# Designing a minibinder against Csm2

The target is the CRISPR system Cms protein Csm2, from Bacillota.

Target sequence: MGYDARNNRSWGNGGQGRRQGYTTEAEPQIEISLAKHYCNKGQMLLPNGTADVYAGKFRNITNHQLRKILDQIKNFKSQSGKENFEKVRSQLFFLLPMAAYNAGRDRNLKPLYDFLHRHINEKSICEKQDLDVLDELFTSIIAYHAYNKVKG

Starting binder sequence: NSFSMSSEEMMKILSKFLDRIQEAFESIEEGNPEGLDEEIEKIYDILEELLEEASSEEEKEVIRFFMDMVEAIMKELQ

Co-folded model of the target and the binder:
């Protein structure tokens, strides 16, 4: 089920009944390299896969806002080399406090912060290949997002 | 029935497609309409080639979906 009929308003109203749709904690961080976590590219990139699901969660974020994040990921990826990877990774981590700040000002951006927090940490981004995976995943999310705006 | 060989071929397809999509997004951010037109043409060329090379109906359906996706992206970004 790619897009849930429940939106942010329904999310806040889900208190009756069992704990279906209820969560008390942020999603857990990915604690292995992204290249290993997303070794099955089909599950990541094909319809109803990970990217498609995140595109649905980003419904209330503009495609332009998402492309700005992609540009930053591309810039970090292009700057990464053998000698400077740890420095580039530290700069990539600054996306998190900036995304948190933006989500505090615009609650529609909360799912984007949650995504970045889950995927960007010292365990998930160990080497350049992990940046390649992050780039692929986020590019695919933006493509599905554009598709969803047009088709439905 | 294993999806491993089909998945590997499909993953190569997806990787090339995403590289071109990324370049198309870059051309849009740079305000470069000629660059965008070039990347769109390359994307369709890749998808048509892959549709010809696809060995299963499942692969063809995915490729056709991505062709629809490219069209939708262009409409969203107009």

Every structure and every effect on binding here is a computed prediction, presumably a reasonable guess, and none has been measured.

1. I28Q/A72Q scores below the starting design. In the binder, I28 on helix 1 has no steady contact with the target, while A72 on helix 3 rests against the target's Y147 and V150. A longer, polar glutamine may suit that greasy patch poorly, but the variant cannot be placed reliably, and either change could be responsible.

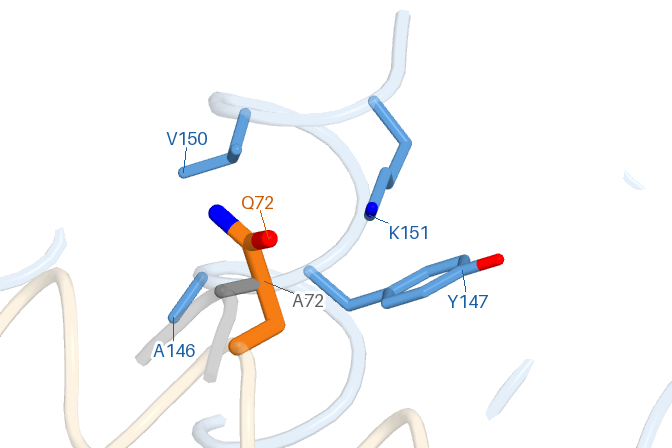
A72Q, overlaid on the earlier pose near target Y147 and V150, with the old side chain gray, the new one orange and target residues blue. These views use one predicted model apiece and draw its polar contacts as dashes; only those that persist from model to model count as bonds in the text.

2. With L14A/L77M, predicted binding is reduced. The binder's L14 lies against target L45 and L46, whereas L77 only grazes target N63 and R67. Losing the leucine-to-leucine contact seems the likelier cost, though the changes are not separated and no clear binding mode emerges.

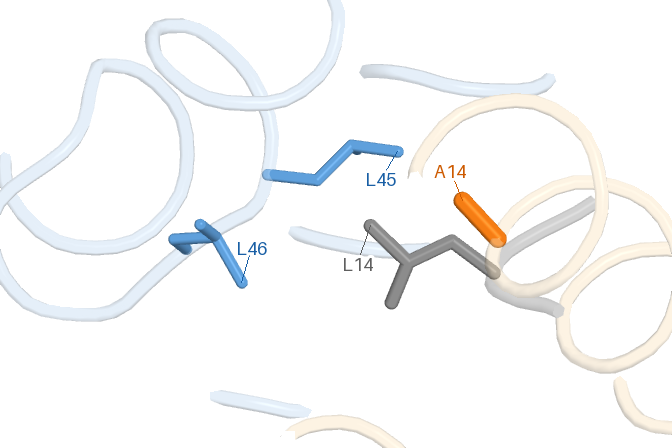
L14A beside target L45 and L46.

3. Q22R/E76T is a poorer predicted binder than the start. Q22, on helix 1, touches the target's K74 and hydrogen-bonds to its D135; E76, on helix 3, leans on target A146 and K149. Arginine might be repelled by K74, and threonine might lack the reach of glutamate, but the variant's position is too uncertain to tell.

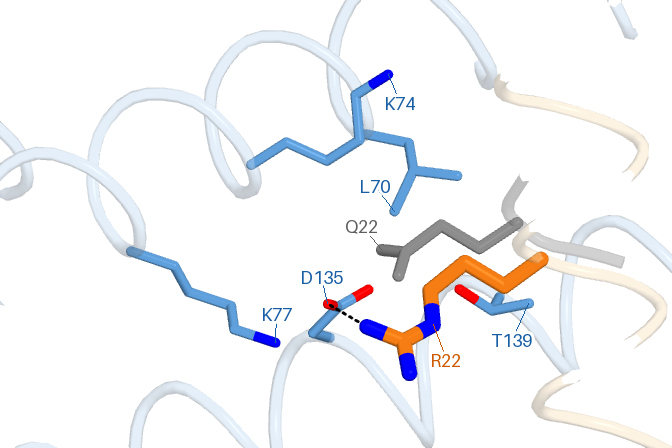
Q22R among target L70, K74, K77, D135 and T139.

4. Q22A on its own scores below the start. Alanine has no side-chain amide to offer target D135 and little reach toward K74. That could explain the loss in this starting arrangement, although the altered complex is not modelled with any confidence.

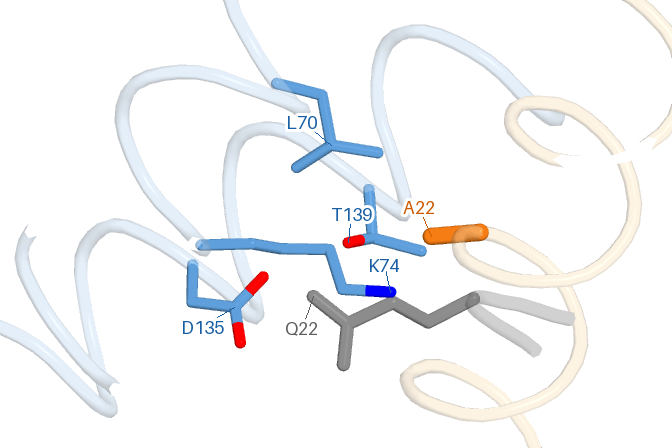
Q22A, overlaid on the earlier pose, with target L70, K74, D135 and T139.

5. F17Q/L18M reduces predicted binding. Of these helix 1 neighbours, only L18 steadily meets the target, at L45, E136 and S140. Methionine may fit there less well, or removing the F17 ring may loosen the binder's own fold. Without a dependable pose, both readings stay open.

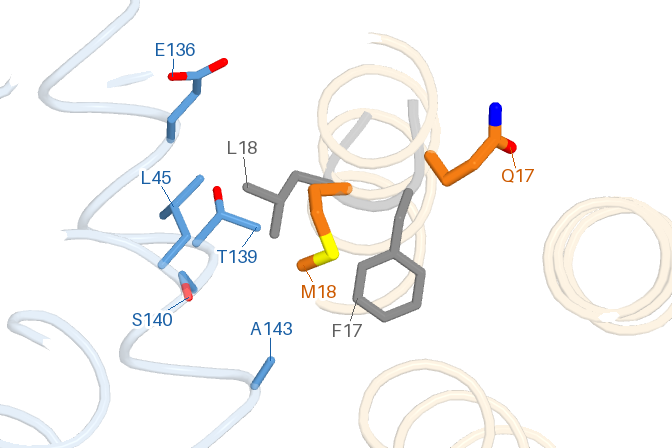
F17Q/L18M, overlaid on the earlier pose, near target L45, E136 and S140.

6. F3K/Q22A leaves predicted binding about unchanged, and the start remains the running best. The binder shifts so that A22 meets target A143, while D19 forms a salt bridge with target K74 and touches T139. Binder M11 gains target L46, but L18 leaves target E136 and S140, and F25 leaves target R67. Comparison with round 4 suggests that F3K offsets the cost of Q22A. The contacts do not say how, since neither side chain at this loop position steadily touches the target.

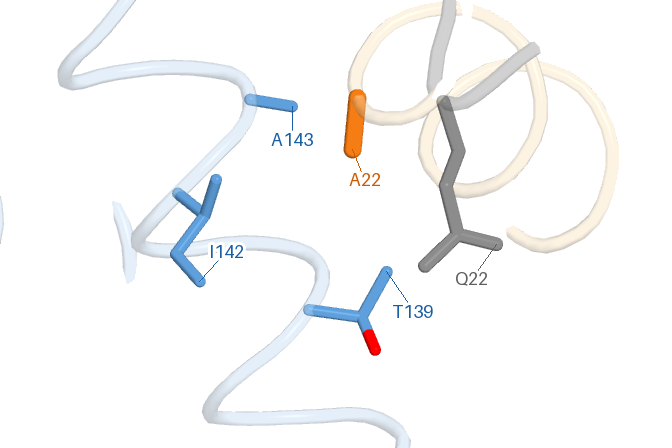
Q22A near target T139, I142 and A143, with the old binder laid onto the new pose.

7. E29Y scores below the running best. The glutamate, late in helix 1, makes a salt bridge with target R67. Tyrosine is bulkier and uncharged, so losing that charge pair is a plausible reason why the variant finds no convincing placement.

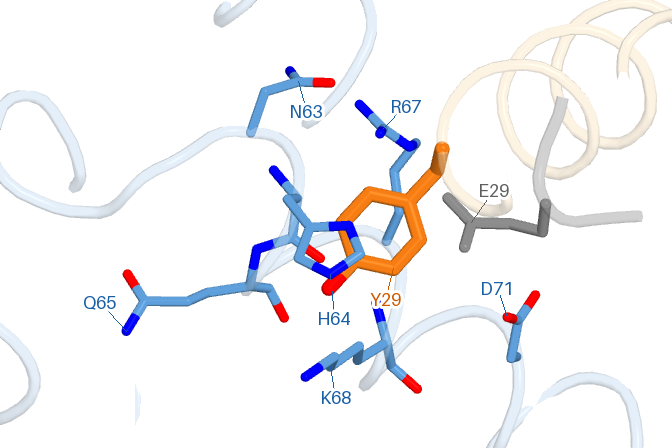
E29Y, overlaid on the earlier pose, near target N63, R67 and K68.

8. F66L makes a poorer predicted binder, with no well-defined pose. F66, on helix 3, only brushes target Y144, so direct contact explains little. The ring may instead help support the binder's helices just behind the interface.

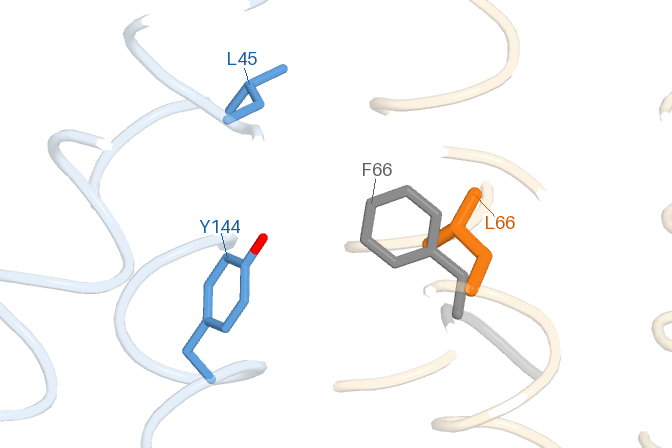
F66L with target L45 and Y144.

9. Predicted binding is reduced by A72G, and the docking becomes uncertain. Glycine removes the methyl group that sits against target Y147 and V150, and it also tends to destabilize helices. Alongside round 1, this suggests that a small, nonpolar helix former suits the site, though glutamine was only tried with a second change.

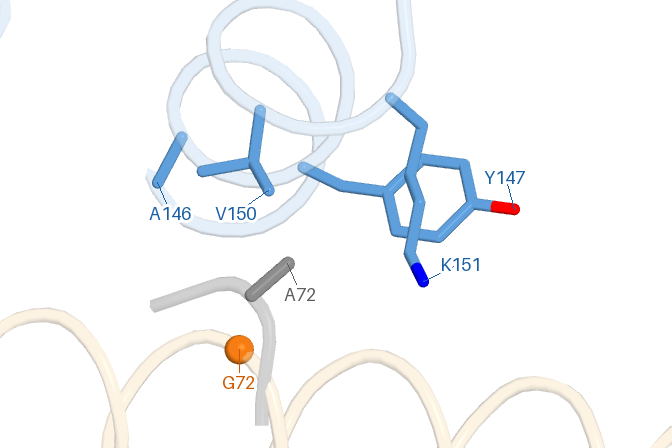
A72G, overlaid on the earlier pose, beside target Y147 and V150.

10. V62I scores far above the start and becomes the running best. This helix 3 residue contacts target L46 both before and after, but the binder settles into a different pose. Its D19 gains a salt bridge with target K74, while also coming near the like-charged D135. Its Q22 trades the hydrogen bond to D135 for contact with target I142, and L18 and F25 let go of target L45 and R67 respectively. The extra carbon may fill the hydrophobic patch better, with much of the benefit perhaps coming from the repositioning.

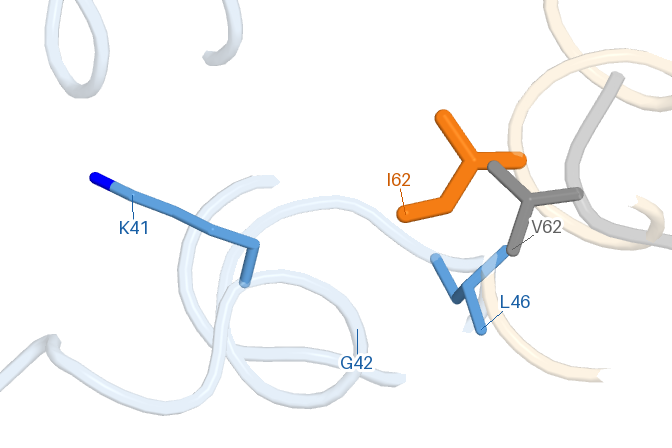
V62I near target K41, G42 and L46, with the old binder laid onto the new pose.

11. E26D, made on the V62I design, greatly reduces predicted binding. In the shifted pose, the binder's E26 lies along target R67 and forms a salt bridge with it. Aspartate keeps the charge, yet the complex loses its definition. Charge alone is evidently not enough: the shorter side chain may misplace its carboxylate and offer the arginine less nonpolar surface.

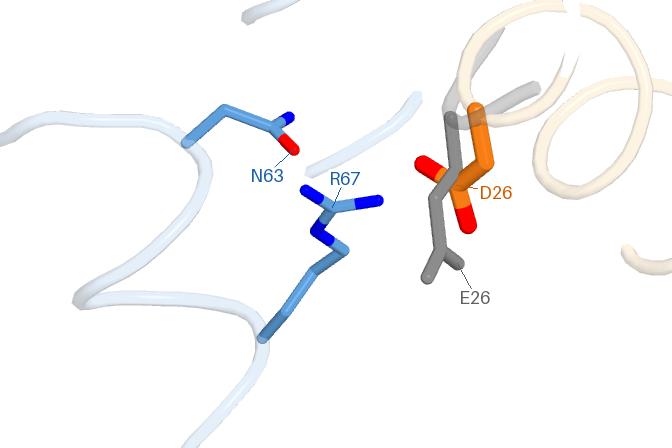
E26D with target N63 and R67.

12. S15L/E26T improves predicted binding, and both changes are carried forward. Where S15 scarcely reached target E136, leucine lies against both E136 and L45. T26 stays in contact with target R67 without the salt bridge, so an acid is not essential here. Elsewhere, binder L18 loses target T139, and binder E29 exchanges its hydrogen bond with target N63 for simple contact. The added hydrophobic surface at 15 is an appealing explanation, but neither change is tested alone.

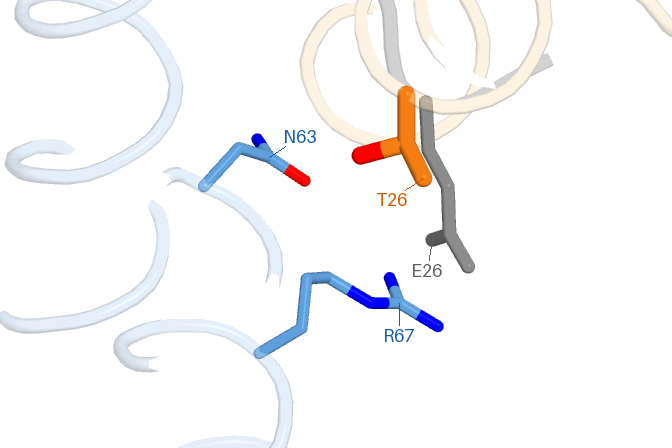
E26T with target N63 and R67.

13. Q22N scores far below the new running best. The binder's glutamine now hydrogen-bonds to target R67 and fits against L70, T139 and I142. Asparagine, one carbon shorter, hydrogen-bonds instead to the target backbone at T139 and A143 and touches I142 and A143; binder E29 also comes off target N63. The new bonds apparently do not repay the lost reach to R67 and L70.

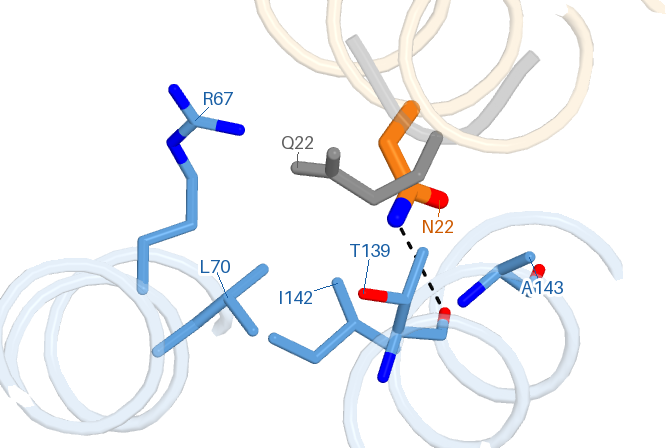
Q22N among target R67, L70, T139, I142 and A143.

14. F65D is a much poorer predicted binder, with no trustworthy placement. F65, on helix 3, nestles among target P47, Y144 and Y147, whose rings are natural partners for phenylalanine. Aspartate removes that broad nonpolar surface and probably puts a charge where it is costly to bury.

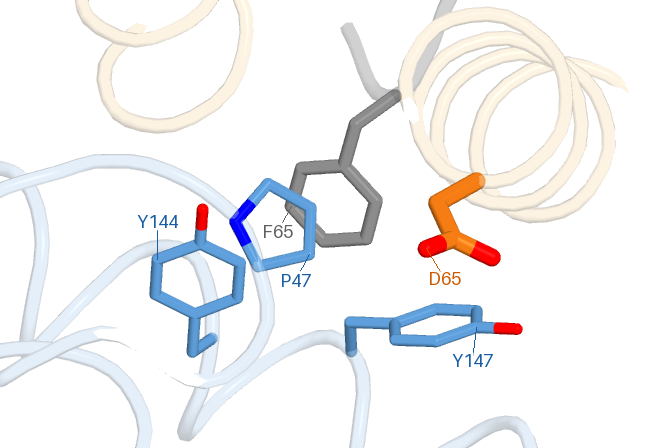
F65D against target P47, Y144 and Y147.

15. With F25L/M69L, predicted binding is sharply reduced. Binder F25 covers target A146 and Y147 from helix 1, while M69 reaches target A143, Y144 and Y147 from helix 3. Both replacements are hydrophobic, yet no reliable complex results, which points to shape: leucine is neither flat like phenylalanine nor slender like methionine. Either change, or both, could be at fault.

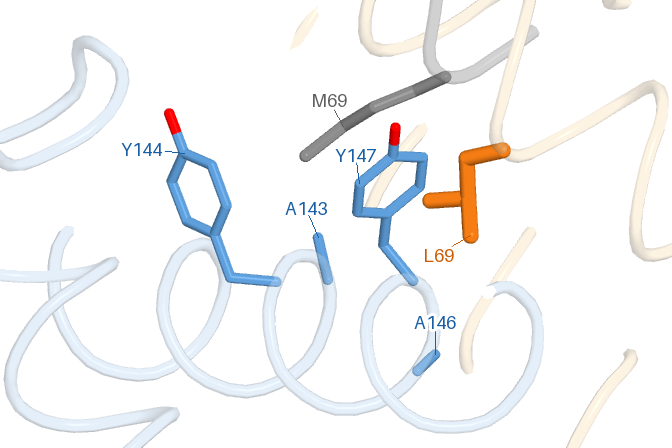
M69L near target A143, Y144, A146 and Y147.

16. L18V is a far better predicted binder and takes over as the running best. Valine touches target S140 just as leucine did, and the differences appear elsewhere. Binder M11, L15 and F25 gain target G42, K41 and V150 respectively. Meanwhile binder E29 and M69 lose target N63 and A143, and binder E58 loses a hydrogen bond to the G42 backbone. The smaller side chain may let helix 1 seat more snugly, a reading consistent with the longer methionine in round 5, though that came with another change and an earlier pose.

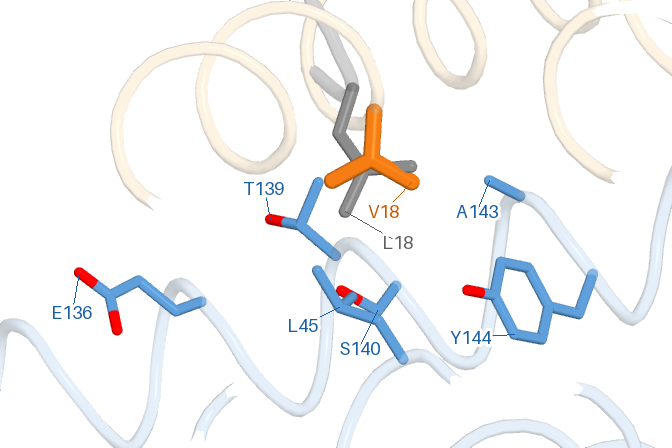
L18V with target S140 and nearby L45, E136, T139, A143 and Y144.

17. I13A/E23D scores far below the running best, and its position on the target is unresolved. Neither original helix 1 residue has a steady target contact, so the interface offers no direct explanation. An effect on the binder's own fold is possible.

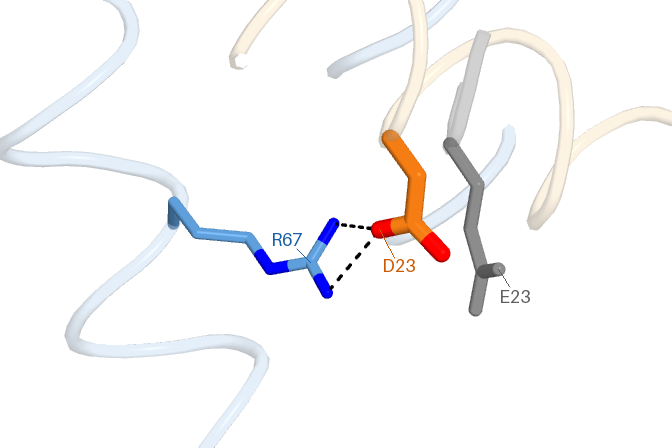
E23D, from the I13A/E23D pair, with target R67.

18. E23D alone also strongly reduces predicted binding and leaves the pose in doubt. It is therefore enough to produce a large loss, and the effect of I13A remains unknown. Since E23 has no steady partner on the target, one inference is that aspartate, a poorer helix former, unsettles the stretch that presents the binder's Q22, F25 and T26.

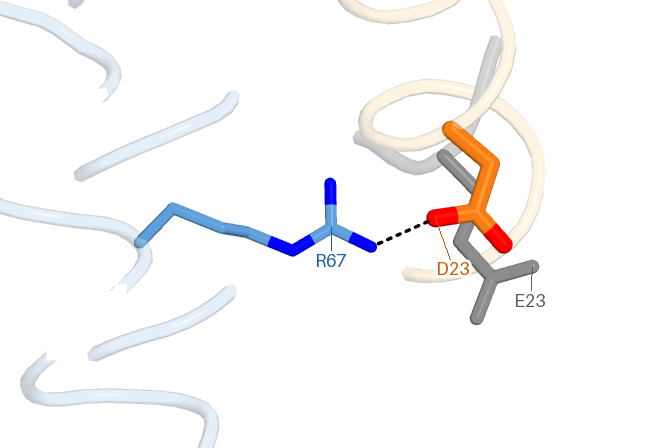
The single change E23D, with target R67.

The best design overall is the one from round 16, which carries S15L/L18V/E26T/V62I. It scores far above the start, and its interface is predicted with confidence.

Final binder sequence: NSFSMSSEEMMKILLKFVDRIQEAFTSIEEGNPEGLDEEIEKIYDILEELLEEASSEEEKEIIRFFMDMVEAIMKELQ

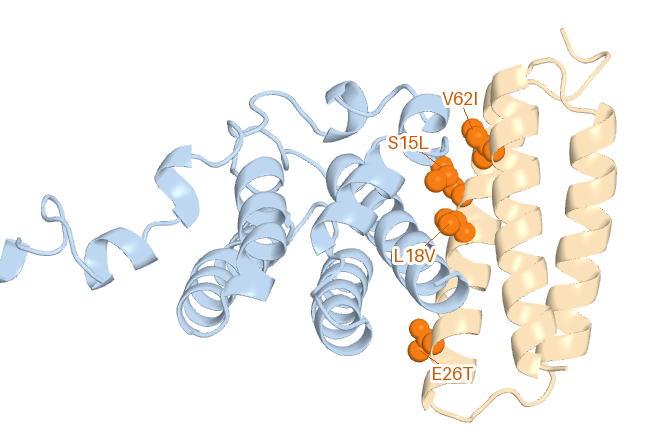
The final complex, with the target pale blue, the binder pale orange and the side chains that differ from the start as orange spheres.

The predictions favor a binder that lays two helices across this target with closely fitted hydrophobic side chains. Around target K41, G42, L45 and L46, they favor isoleucine at binder position 62, accompanied by M11 and L15, although L15 was only tested together with T26. Opposite target S140, position 18 does better with valine than with leucine. The target's Y144, Y147 and V150 are covered by the binder's aromatic F25, F65 and F66, its flexible M69 and its small A72.

On the polar side, the favored design has a full-length glutamine at 22 reaching target L70, T139 and I142, and an aspartate at 19 paired with target K74. Target R67 is met by acids at binder positions 29 and 30, with threonine at 26 alongside.

The predictions argue against putting an acid at 65, replacing the acid at 29 with tyrosine, shortening 22 to asparagine, or placing aspartate at 23 or 26 or glycine at 72. They also disfavor leucine at 66, or at 25 and 69 together. On this surface, a single carbon added or removed can greatly alter predicted binding, so even conservative changes need checking against the fit of the whole helix.